# Side-chain substitutions in a nanobody against an anti-anti-sigma factor

The target was the anti-anti-sigma regulatory factor (antagonist of anti-sigma factor) from Oscillatoriales.

Target sequence: MTSSQAIRQPIVFQPQAGLDEATLSTIEQAVAQCDRGTLFAIDMSQVEMIDSPGLFTLVSALRTAREHGSRLAIYHLKSPVRVIFEITQLDRLFEIFDTQEAAIAAIAPELSSSNTNSDLAAA

Starting nanobody, numbered sequentially along the chain: EVQLVESGGGLVQPGGSLTLSCAASGFTFSFYLMAWYRQAPGKKRELVAMITSGGRTNYMDSVKGRFTISRDNAKNSVYLQMNSLRAEDTAVYYCAALPGNFGNISWGQGTLVTVSS

Modelled complex:
């Protein structure tokens, strides 16, 4: 039923605490199973801190999405995490938005303008 | 004190190769995520490649297949082998130790790579 509707809805991941190898593996598998041009997003609202392994995971996820012809957005960065992005100068590498809606409007405007019955995919 | 010293930059013809080196001291090198960044004249500094303490690597699309990052934990060194160089690779290249405990990032002073015929 739902799978036949293959509309270009964003695929959202919401890590609970940190960004680890399991998170990366989940993203890589999802990217491999989706069509090119899919918007992937990471909801960072529950991530209070990020460390070097977490930064590597984000860069790996971005690279994986791009190699597959897809986009990766990040939103809801908390201030401590945003500072880490700034000091590592990785804030310019990623497409960072305040909300999911802003990410869709910027990256996949056809989803915004078509007014489809979009439900957010749970990650 | 933390020190990162880059070397190996120079003038090279398009299609040529260079190896950059970064010698690290003043911290436990084997625990850090290491990276190379570059900054072309008038541009923002950008990530080129990363390597974890365990040897996993990431490359930006513009260099993948041409550049190889590696590290030698016994010598506290990280390397960037650059092949098939292009004019757009001209930049100052910086070695970086990325924070594992939310301290300050450590940068080297940079080494200039110029790709010109």
């Amino acid at each position: 039923m739902t799978s036949s509707q293959a509309i270009r809805q964003p695929i959202v991941f919401q890590p609970q605490a940190g960004l680890d190898e399991a998170t990366l593996s989940t993203i890589e598998q999802a990217v491999a199973q989706c069509d090119r041009g899919t918007l992937f997003a990471i909801d960072m609202s529950q991530v209070e801190m990020i460390d070097s392994p977490g930064l590597f995971t984000l860069v790996s996820a971005l690279r994986t999405a791009r190699e597959h012809g897809s986009r990766l957005a990040i939103y809801h960065l908390k201030s401590p995490v945003r500072v880490i992005f700034e000091i590592t100068q990785l804030d310019r590498l990623f497409e960072i938005f305040d909300t999911q809606e802003a990410a869709i409007a910027a990256i996949a405007p056809e989803l915004s303008s078509s007014n489809t019955n979009s439900d957010l995919a749970a990650a | 004190e933390v020190q990162l010293v880059e070397s190996g930059g120079g003038l090279v013809q398009p299609g040529g190769s260079l190896t950059l080196s970064c010698a690290a001291s003043g911290f436990t090198f084997s625990f850090y995520l290491m990276a190379w960044y570059r900054q072309a004249p008038g541009k923002k500094r950008e990530l080129v490649a990363m390597i974890t303490s365990g040897g996993r690597t990431n490359y930006m699309d513009s260099v993948k297949g041409r550049f190889t990052i590696s590290r030698d934990n016994a010598k506290n060194s990280v390397y960037l082998q650059m092949n098939s160089l292009r004019a757009e690779d001209t930049a100052v290249y910086y070695c970086a130790a990325l924070p594992g405990n939310f301290g300050n990032i450590s940068w080297g002073q940079g080494t200039l790579v110029t790709v010109s015929s």

All structures and outcomes described here are computed predictions, not measurements.

The first round changed T to V at position 52, in the binder's CDR2 loop. Set against the starting design, the variant was predicted to bind less well. Both side chains lay against target F56, although binder W107 lost its contact with target Q89 elsewhere. Valine has nearly the shape of threonine but lacks the hydroxyl, so the position may prefer some polarity. The starting design remained the current lead.

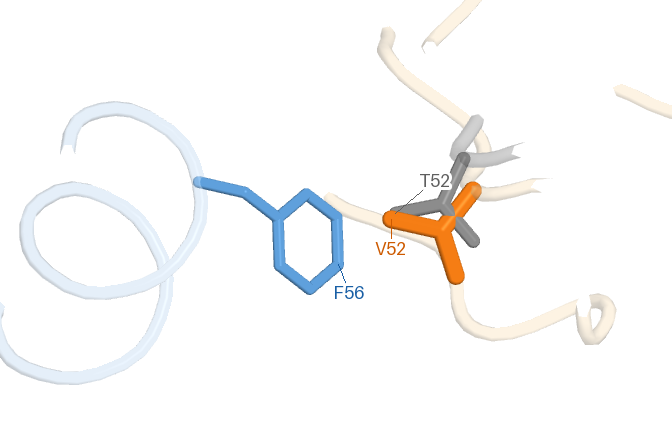
T to V at position 52 beside target F56, with the old side chain in gray, the new one in orange and the target in blue. The close-ups each come from a single predicted structure, whose polar contacts are dashed; the discussion ignores those that don't recur across predictions.

Next came R to F at position 56, also in CDR2. This variant was modelled as a far weaker binder than the current lead. The arginine had rested on target F56 and formed a salt bridge with target E21, whereas the variant could not be placed reliably on the target. A rigid, uncharged ring may be a poor replacement for a flexible, positive chain here.

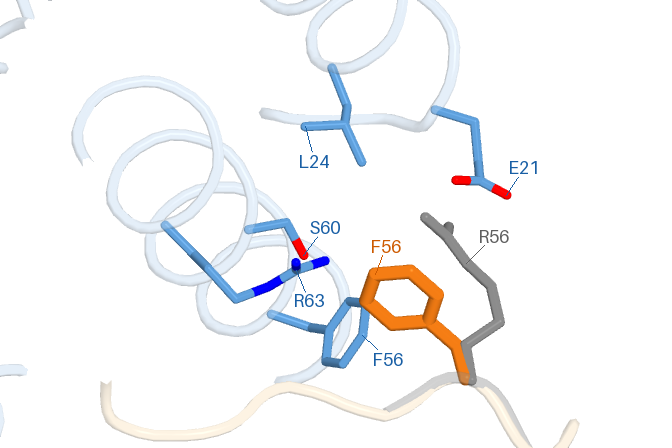
R to F at position 56, overlaid on the earlier pose, with target E21, L24, F56, S60 and R63.

Round three introduced F to Y at position 102, in CDR3, and this was a predicted improvement for binding. The phenylalanine had only grazed target I84, while the tyrosine settled against target M49. The added hydroxyl may have favored a ring position with more useful packing. This variant became the current lead.

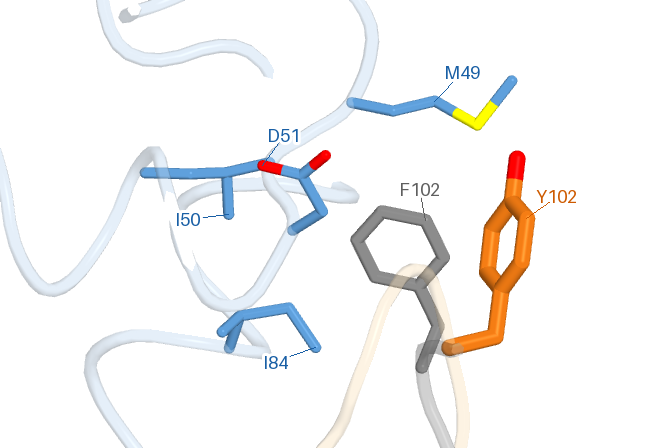
F to Y at position 102, with target M49, I50, D51 and I84.

With L to D swapped in at position 33, in CDR1, the nanobody ended up a far weaker binder in the prediction. The leucine had packed against target S52 and F56, and no dependable complex emerged with aspartate. Burying a carboxylate beside an aromatic ring means stripping away its water with little in return, a plausible reason for the loss. The lead kept L33.

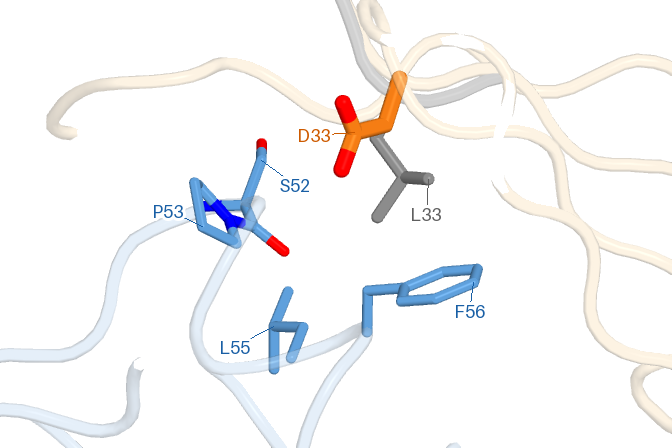
L to D at position 33, overlaid on the earlier pose, with target S52, P53, L55 and F56.

Round five combined L to D at position 33 with N to D at position 58, in CDR2. Relative to the current lead, the pair was predicted to strongly disfavor complex formation. Binder N58 had touched target F56, V59 and S60, with a hydrogen bond to the serine, but the variant's placement was too uncertain to assign contacts. Since D33 alone had already been very damaging, this said little about position 58.

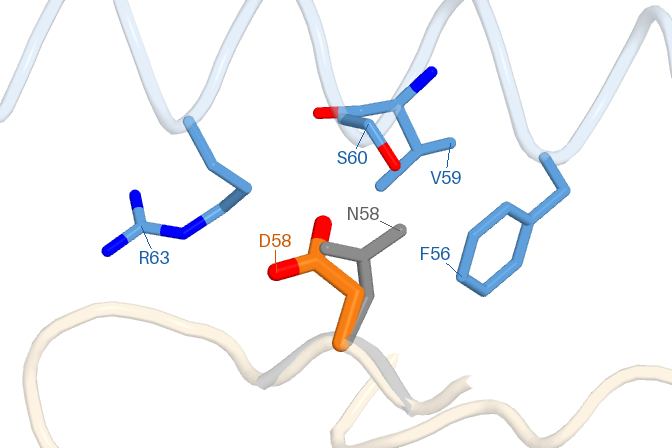
N to D at position 58, overlaid on the earlier pose, with target F56, V59, S60 and R63.

The next variant carried R to Y at position 56. When it was compared with the current lead, its computed binding was far inferior. As with phenylalanine, the model found no convincing way to seat it. Tyrosine's hydroxyl apparently could not make up for the charge and flexibility with which arginine had engaged target E21 and F56.

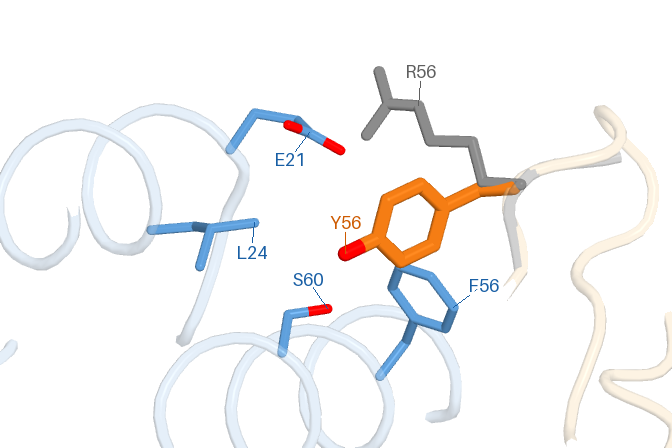
R to Y at position 56, overlaid on the earlier pose, with target E21, L24, F56 and S60.

Round seven, L to G at position 98 in CDR3, gave a weaker predicted binder than the current lead. Leucine's packing against target T88 gave way to a backbone hydrogen bond with target S52. Binder P99 gained contacts with target D51 and S52, and binder M50 reached target L55. However, binder N58, Y102 and W107 lost their packing against target S60, M49 and Q89, respectively. Glycine probably loosened the loop, and the rearrangement seems to have cost more than it returned.

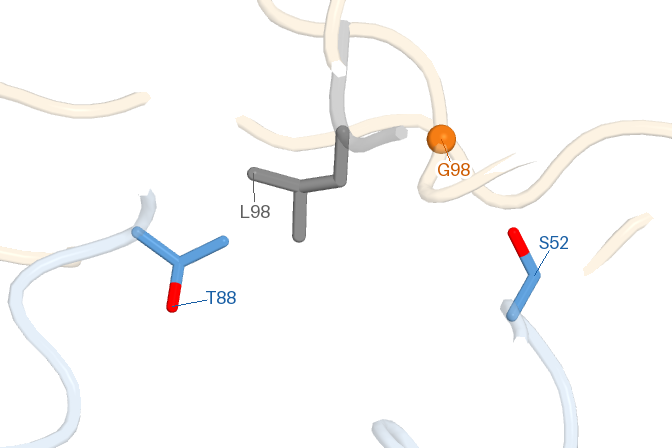
L to G at position 98, with target S52 and T88.

Introduced together, N to D at position 58 and G to S at position 100, in CDR3, were a setback for predicted binding. D58 kept the hydrogen bond to target S60 and added a salt bridge with target R63, but no longer touched target V59. Binder position 100 stayed at the fringe of the interface, and binder Y37 lost its packing on target T88. Neither substitution could be blamed separately, but a new salt bridge was not enough to carry the pair.

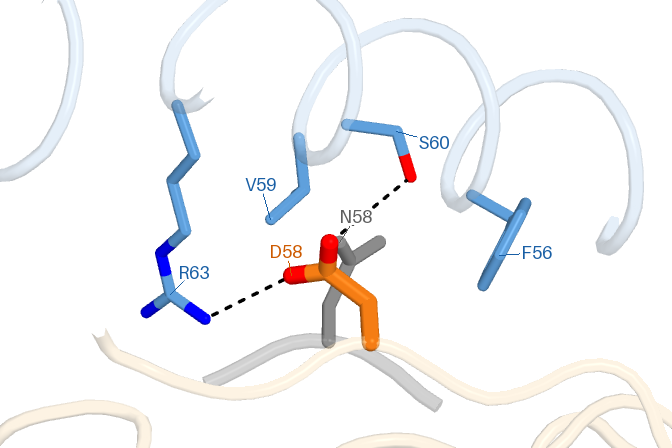
N to D at position 58, with target F56, V59, S60 and R63.

Round nine swapped in R to H at position 56 and Y to F at position 102, and the modelled binder ended up far weaker. The lead's contacts with target E21, F56 and M49 could not be followed into the variant, which had no trustworthy bound arrangement. Restoring F102 undid an earlier gain, but the starting design had formed a complex with that residue. Suspicion therefore fell mainly on histidine, another ring at binder position 56.

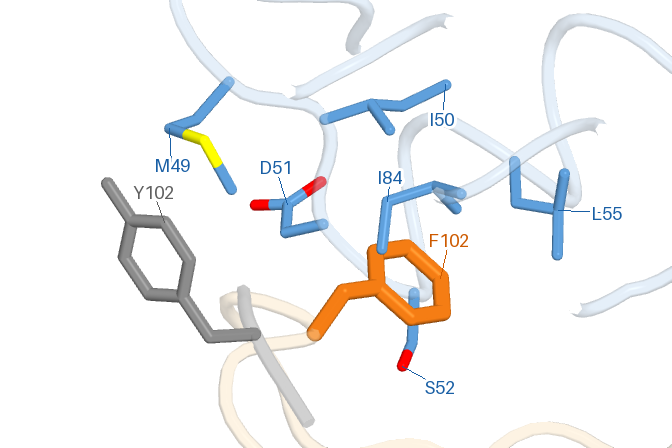
Y to F at position 102, with target M49, I50, D51, S52, L55 and I84.

Relative to the current lead, N to S at position 58 seemed in the model to disfavor complex formation. Serine still touched target F56 but gave up the packing against target V59 and S60, along with the hydrogen bond to S60. Although polar, it was probably too short to do the asparagine's job.

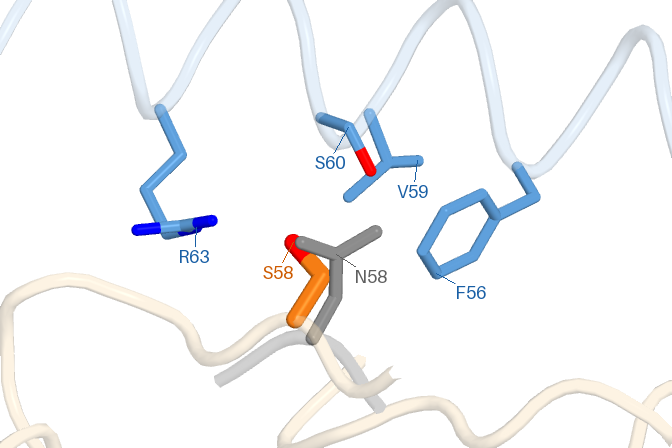
N to S at position 58, with target F56, V59, S60 and R63.

Round eleven paired L to S at position 33 with N to R at position 101, in CDR3. Set against the current lead, the variant showed inferior predicted binding. S33 hydrogen-bonded to target S52 but lost target F56, while binder position 101 only skimmed the target before and after. Some contacts formed elsewhere, but binder L47 and L98 came away from target V59 and T88. Losing leucine's nonpolar packing is a reasonable explanation, though the two substitutions were not separated.

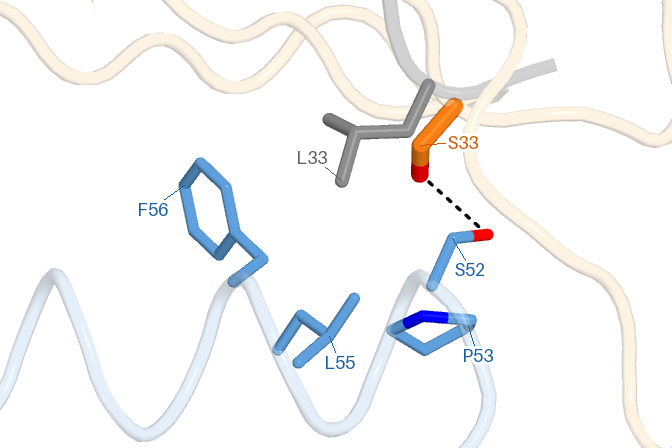
L to S at position 33, with target S52, P53, L55 and F56.

The next variant combined T to N at position 52 with G to R at position 100, and was predicted to be a stronger binder than the current lead. N52 lay against target F56 as threonine had, R100 only brushed target D51 and S52, and binder L47 lost contact with target V59. These contacts do not explain the gain. A positive charge near target D51 may have helped, but neither substitution can take the credit alone. Both were carried forward, joining Y102 in the current lead.

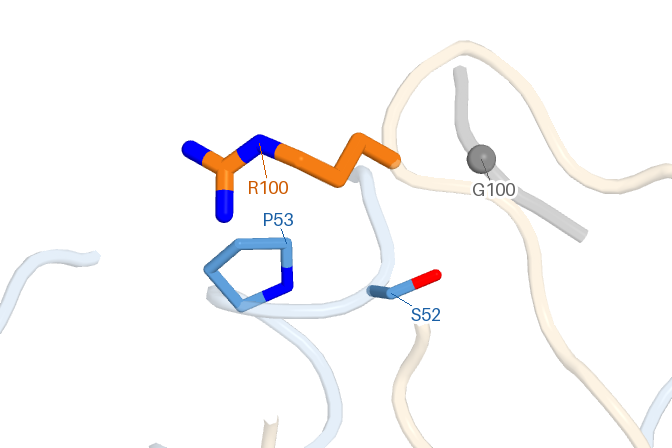
G to R at position 100, with target S52 and P53.

Introduced into this new lead, Y to L at position 102 improved computed binding. Tyrosine had leaned on target M49, whereas leucine nestled among target D51, S52, L55 and I84. Binder R100 also now packed against target D51 and formed a salt bridge with it, although binder R45 lost a backbone hydrogen bond to target R92. The smaller, branched side chain seems to have fitted this partly hydrophobic patch better than either ring, perhaps letting the loop sit closer. The L102 variant became the current lead.

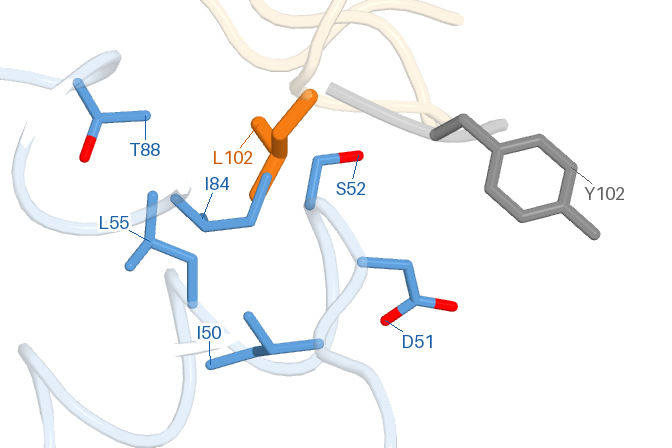
Y to L at position 102, with the old binder overlaid on the new pose beside target I50, D51, S52, L55, I84 and T88.

Round fourteen swapped in T to Q at position 57, in CDR2, and the nanobody ended up with about the same predicted binding as the current lead. Both residues made only glancing contact with target F56. Target R63 lost its hydrogen bond to binder N58 and picked up interactions with binder Y59 and D61, changes that may have cancelled out. The lead kept T57.

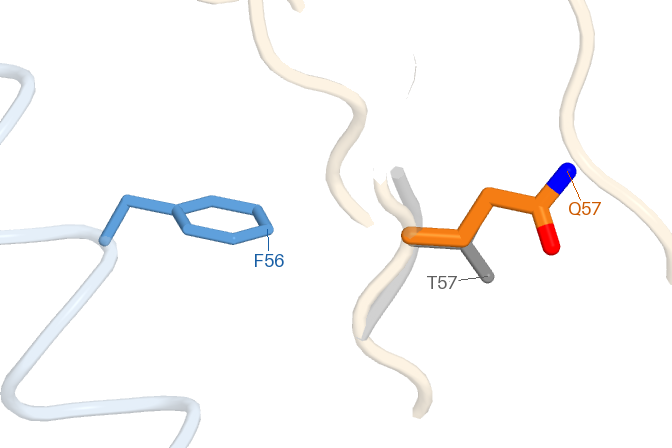
T to Q at position 57, with target F56.

Next was L to H at position 33, which was predicted to strongly disfavor complex formation relative to the current lead. Histidine still touched target S52 but lost target F56, and the nanobody shifted on the target. Together with the aspartate and serine variants, this suggested that the position needs a nonpolar side chain shaped to fit against that ring.

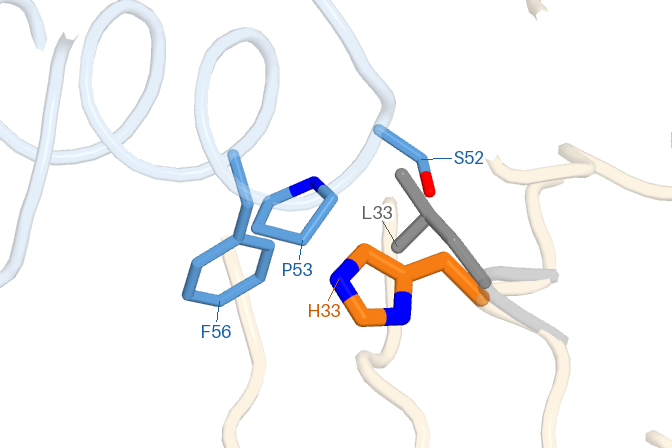
L to H at position 33, with target S52, P53 and F56.

Round sixteen set R to H at position 100 against the current lead, and the two were essentially indistinguishable in computed binding. Histidine kept the packing against target D51 and P53 and the backbone hydrogen bond with target S52, while a hydrogen bond replaced the salt bridge to D51. Among the changes elsewhere, binder R56 regained its salt bridge with target E21. A polar contact with target D51 may be enough without a full charge. R100 stayed in the lead.

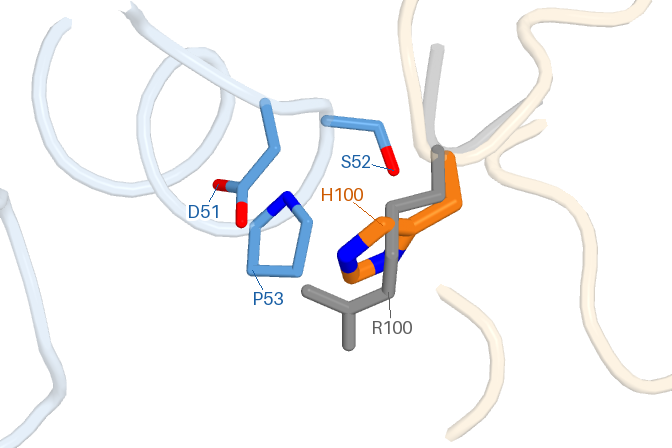
R to H at position 100, with target D51, S52 and P53.

The variant with R to K at position 56 was about level with the current lead in predicted binding. Lysine lay against target F56 just as arginine did, and neither formed a salt bridge with target E21 in this comparison. What the rings had lacked may therefore have been a flexible, positive chain rather than that particular ion pair. The lead retained R56.

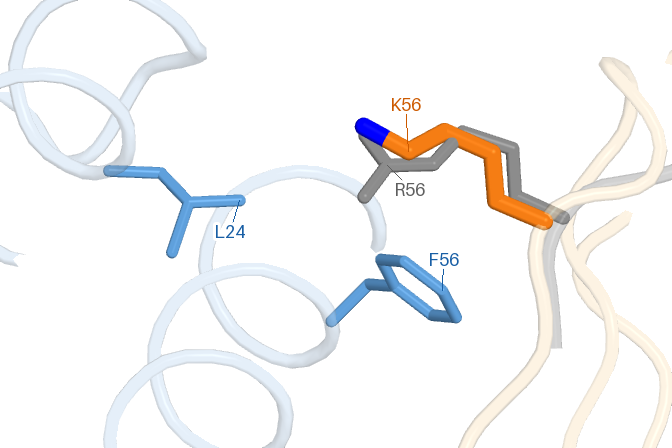
R to K at position 56, with target L24 and F56.

Introduced on its own, N to D at position 58 was a setback for modelled binding. Aspartate kept the hydrogen bond to target S60 and formed a salt bridge with target R63, but lost packing against S60 and a hydrogen bond to the backbone of target F56. Asparagine's amide can donate hydrogen bonds, while a carboxylate only accepts them and is costlier to bury, which probably outweighed the added attraction.

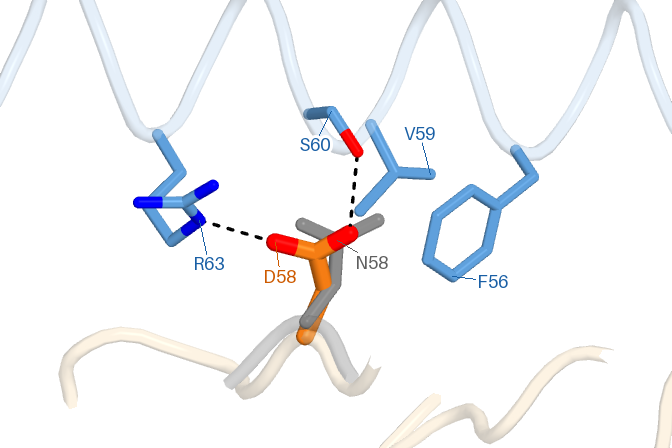
N to D at position 58, with target F56, V59, S60 and R63.

The best design overall was the lead from round thirteen, carrying T to N at position 52, G to R at position 100 and F to L at position 102, the last by way of tyrosine. It was predicted to bind far better than the start, with a confidently modelled interface.

Final sequence: EVQLVESGGGLVQPGGSLTLSCAASGFTFSFYLMAWYRQAPGKKRELVAMINSGGRTNYMDSVKGRFTISRDNAKNSVYLQMNSLRAEDTAVYYCAALPRNLGNISWGQGTLVTVSS

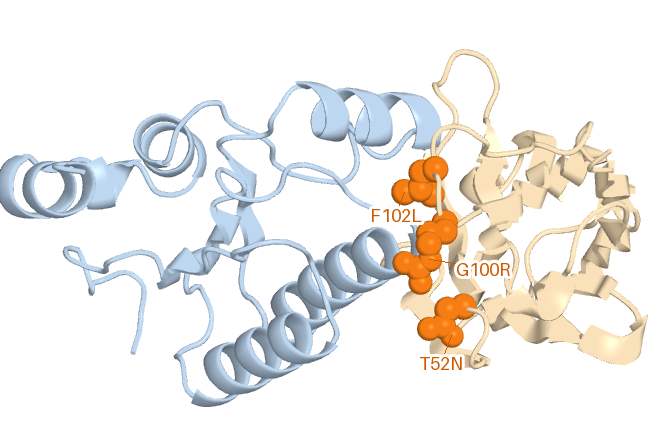
The whole final complex, with the target in pale blue, the binder in pale orange and the side chains that differ from the start as orange spheres.

The predictions favor a binder that surrounds target F56, here with binder L33, M50, N52, R56 and N58. Position 33 did best with nonpolar leucine, and position 56 with a long, positive arginine or lysine. Position 58 favored asparagine, whose neutral amide reached target S60, R63 and the F56 backbone. Position 52 appeared to suit a small polar residue.

In CDR3, the predictions favor leucine at position 102, against target L55 and I84, and accept either arginine or histidine at position 100, beside target D51. The framework also carried part of the interface, though it was never varied. Binder Y37, R45, L47, M60 and W107 met the target stretch from T88 to L93, and binder D61 and K64 paired with target R66 and E67.

Above all, the predictions argue against polar or charged residues at binder position 33 and rings at 56. They also disfavor valine at 52, serine or aspartate at 58, and glycine at 98. On this surface, an extra salt bridge or hydrogen bond did not appear to be worth the loss of close packing.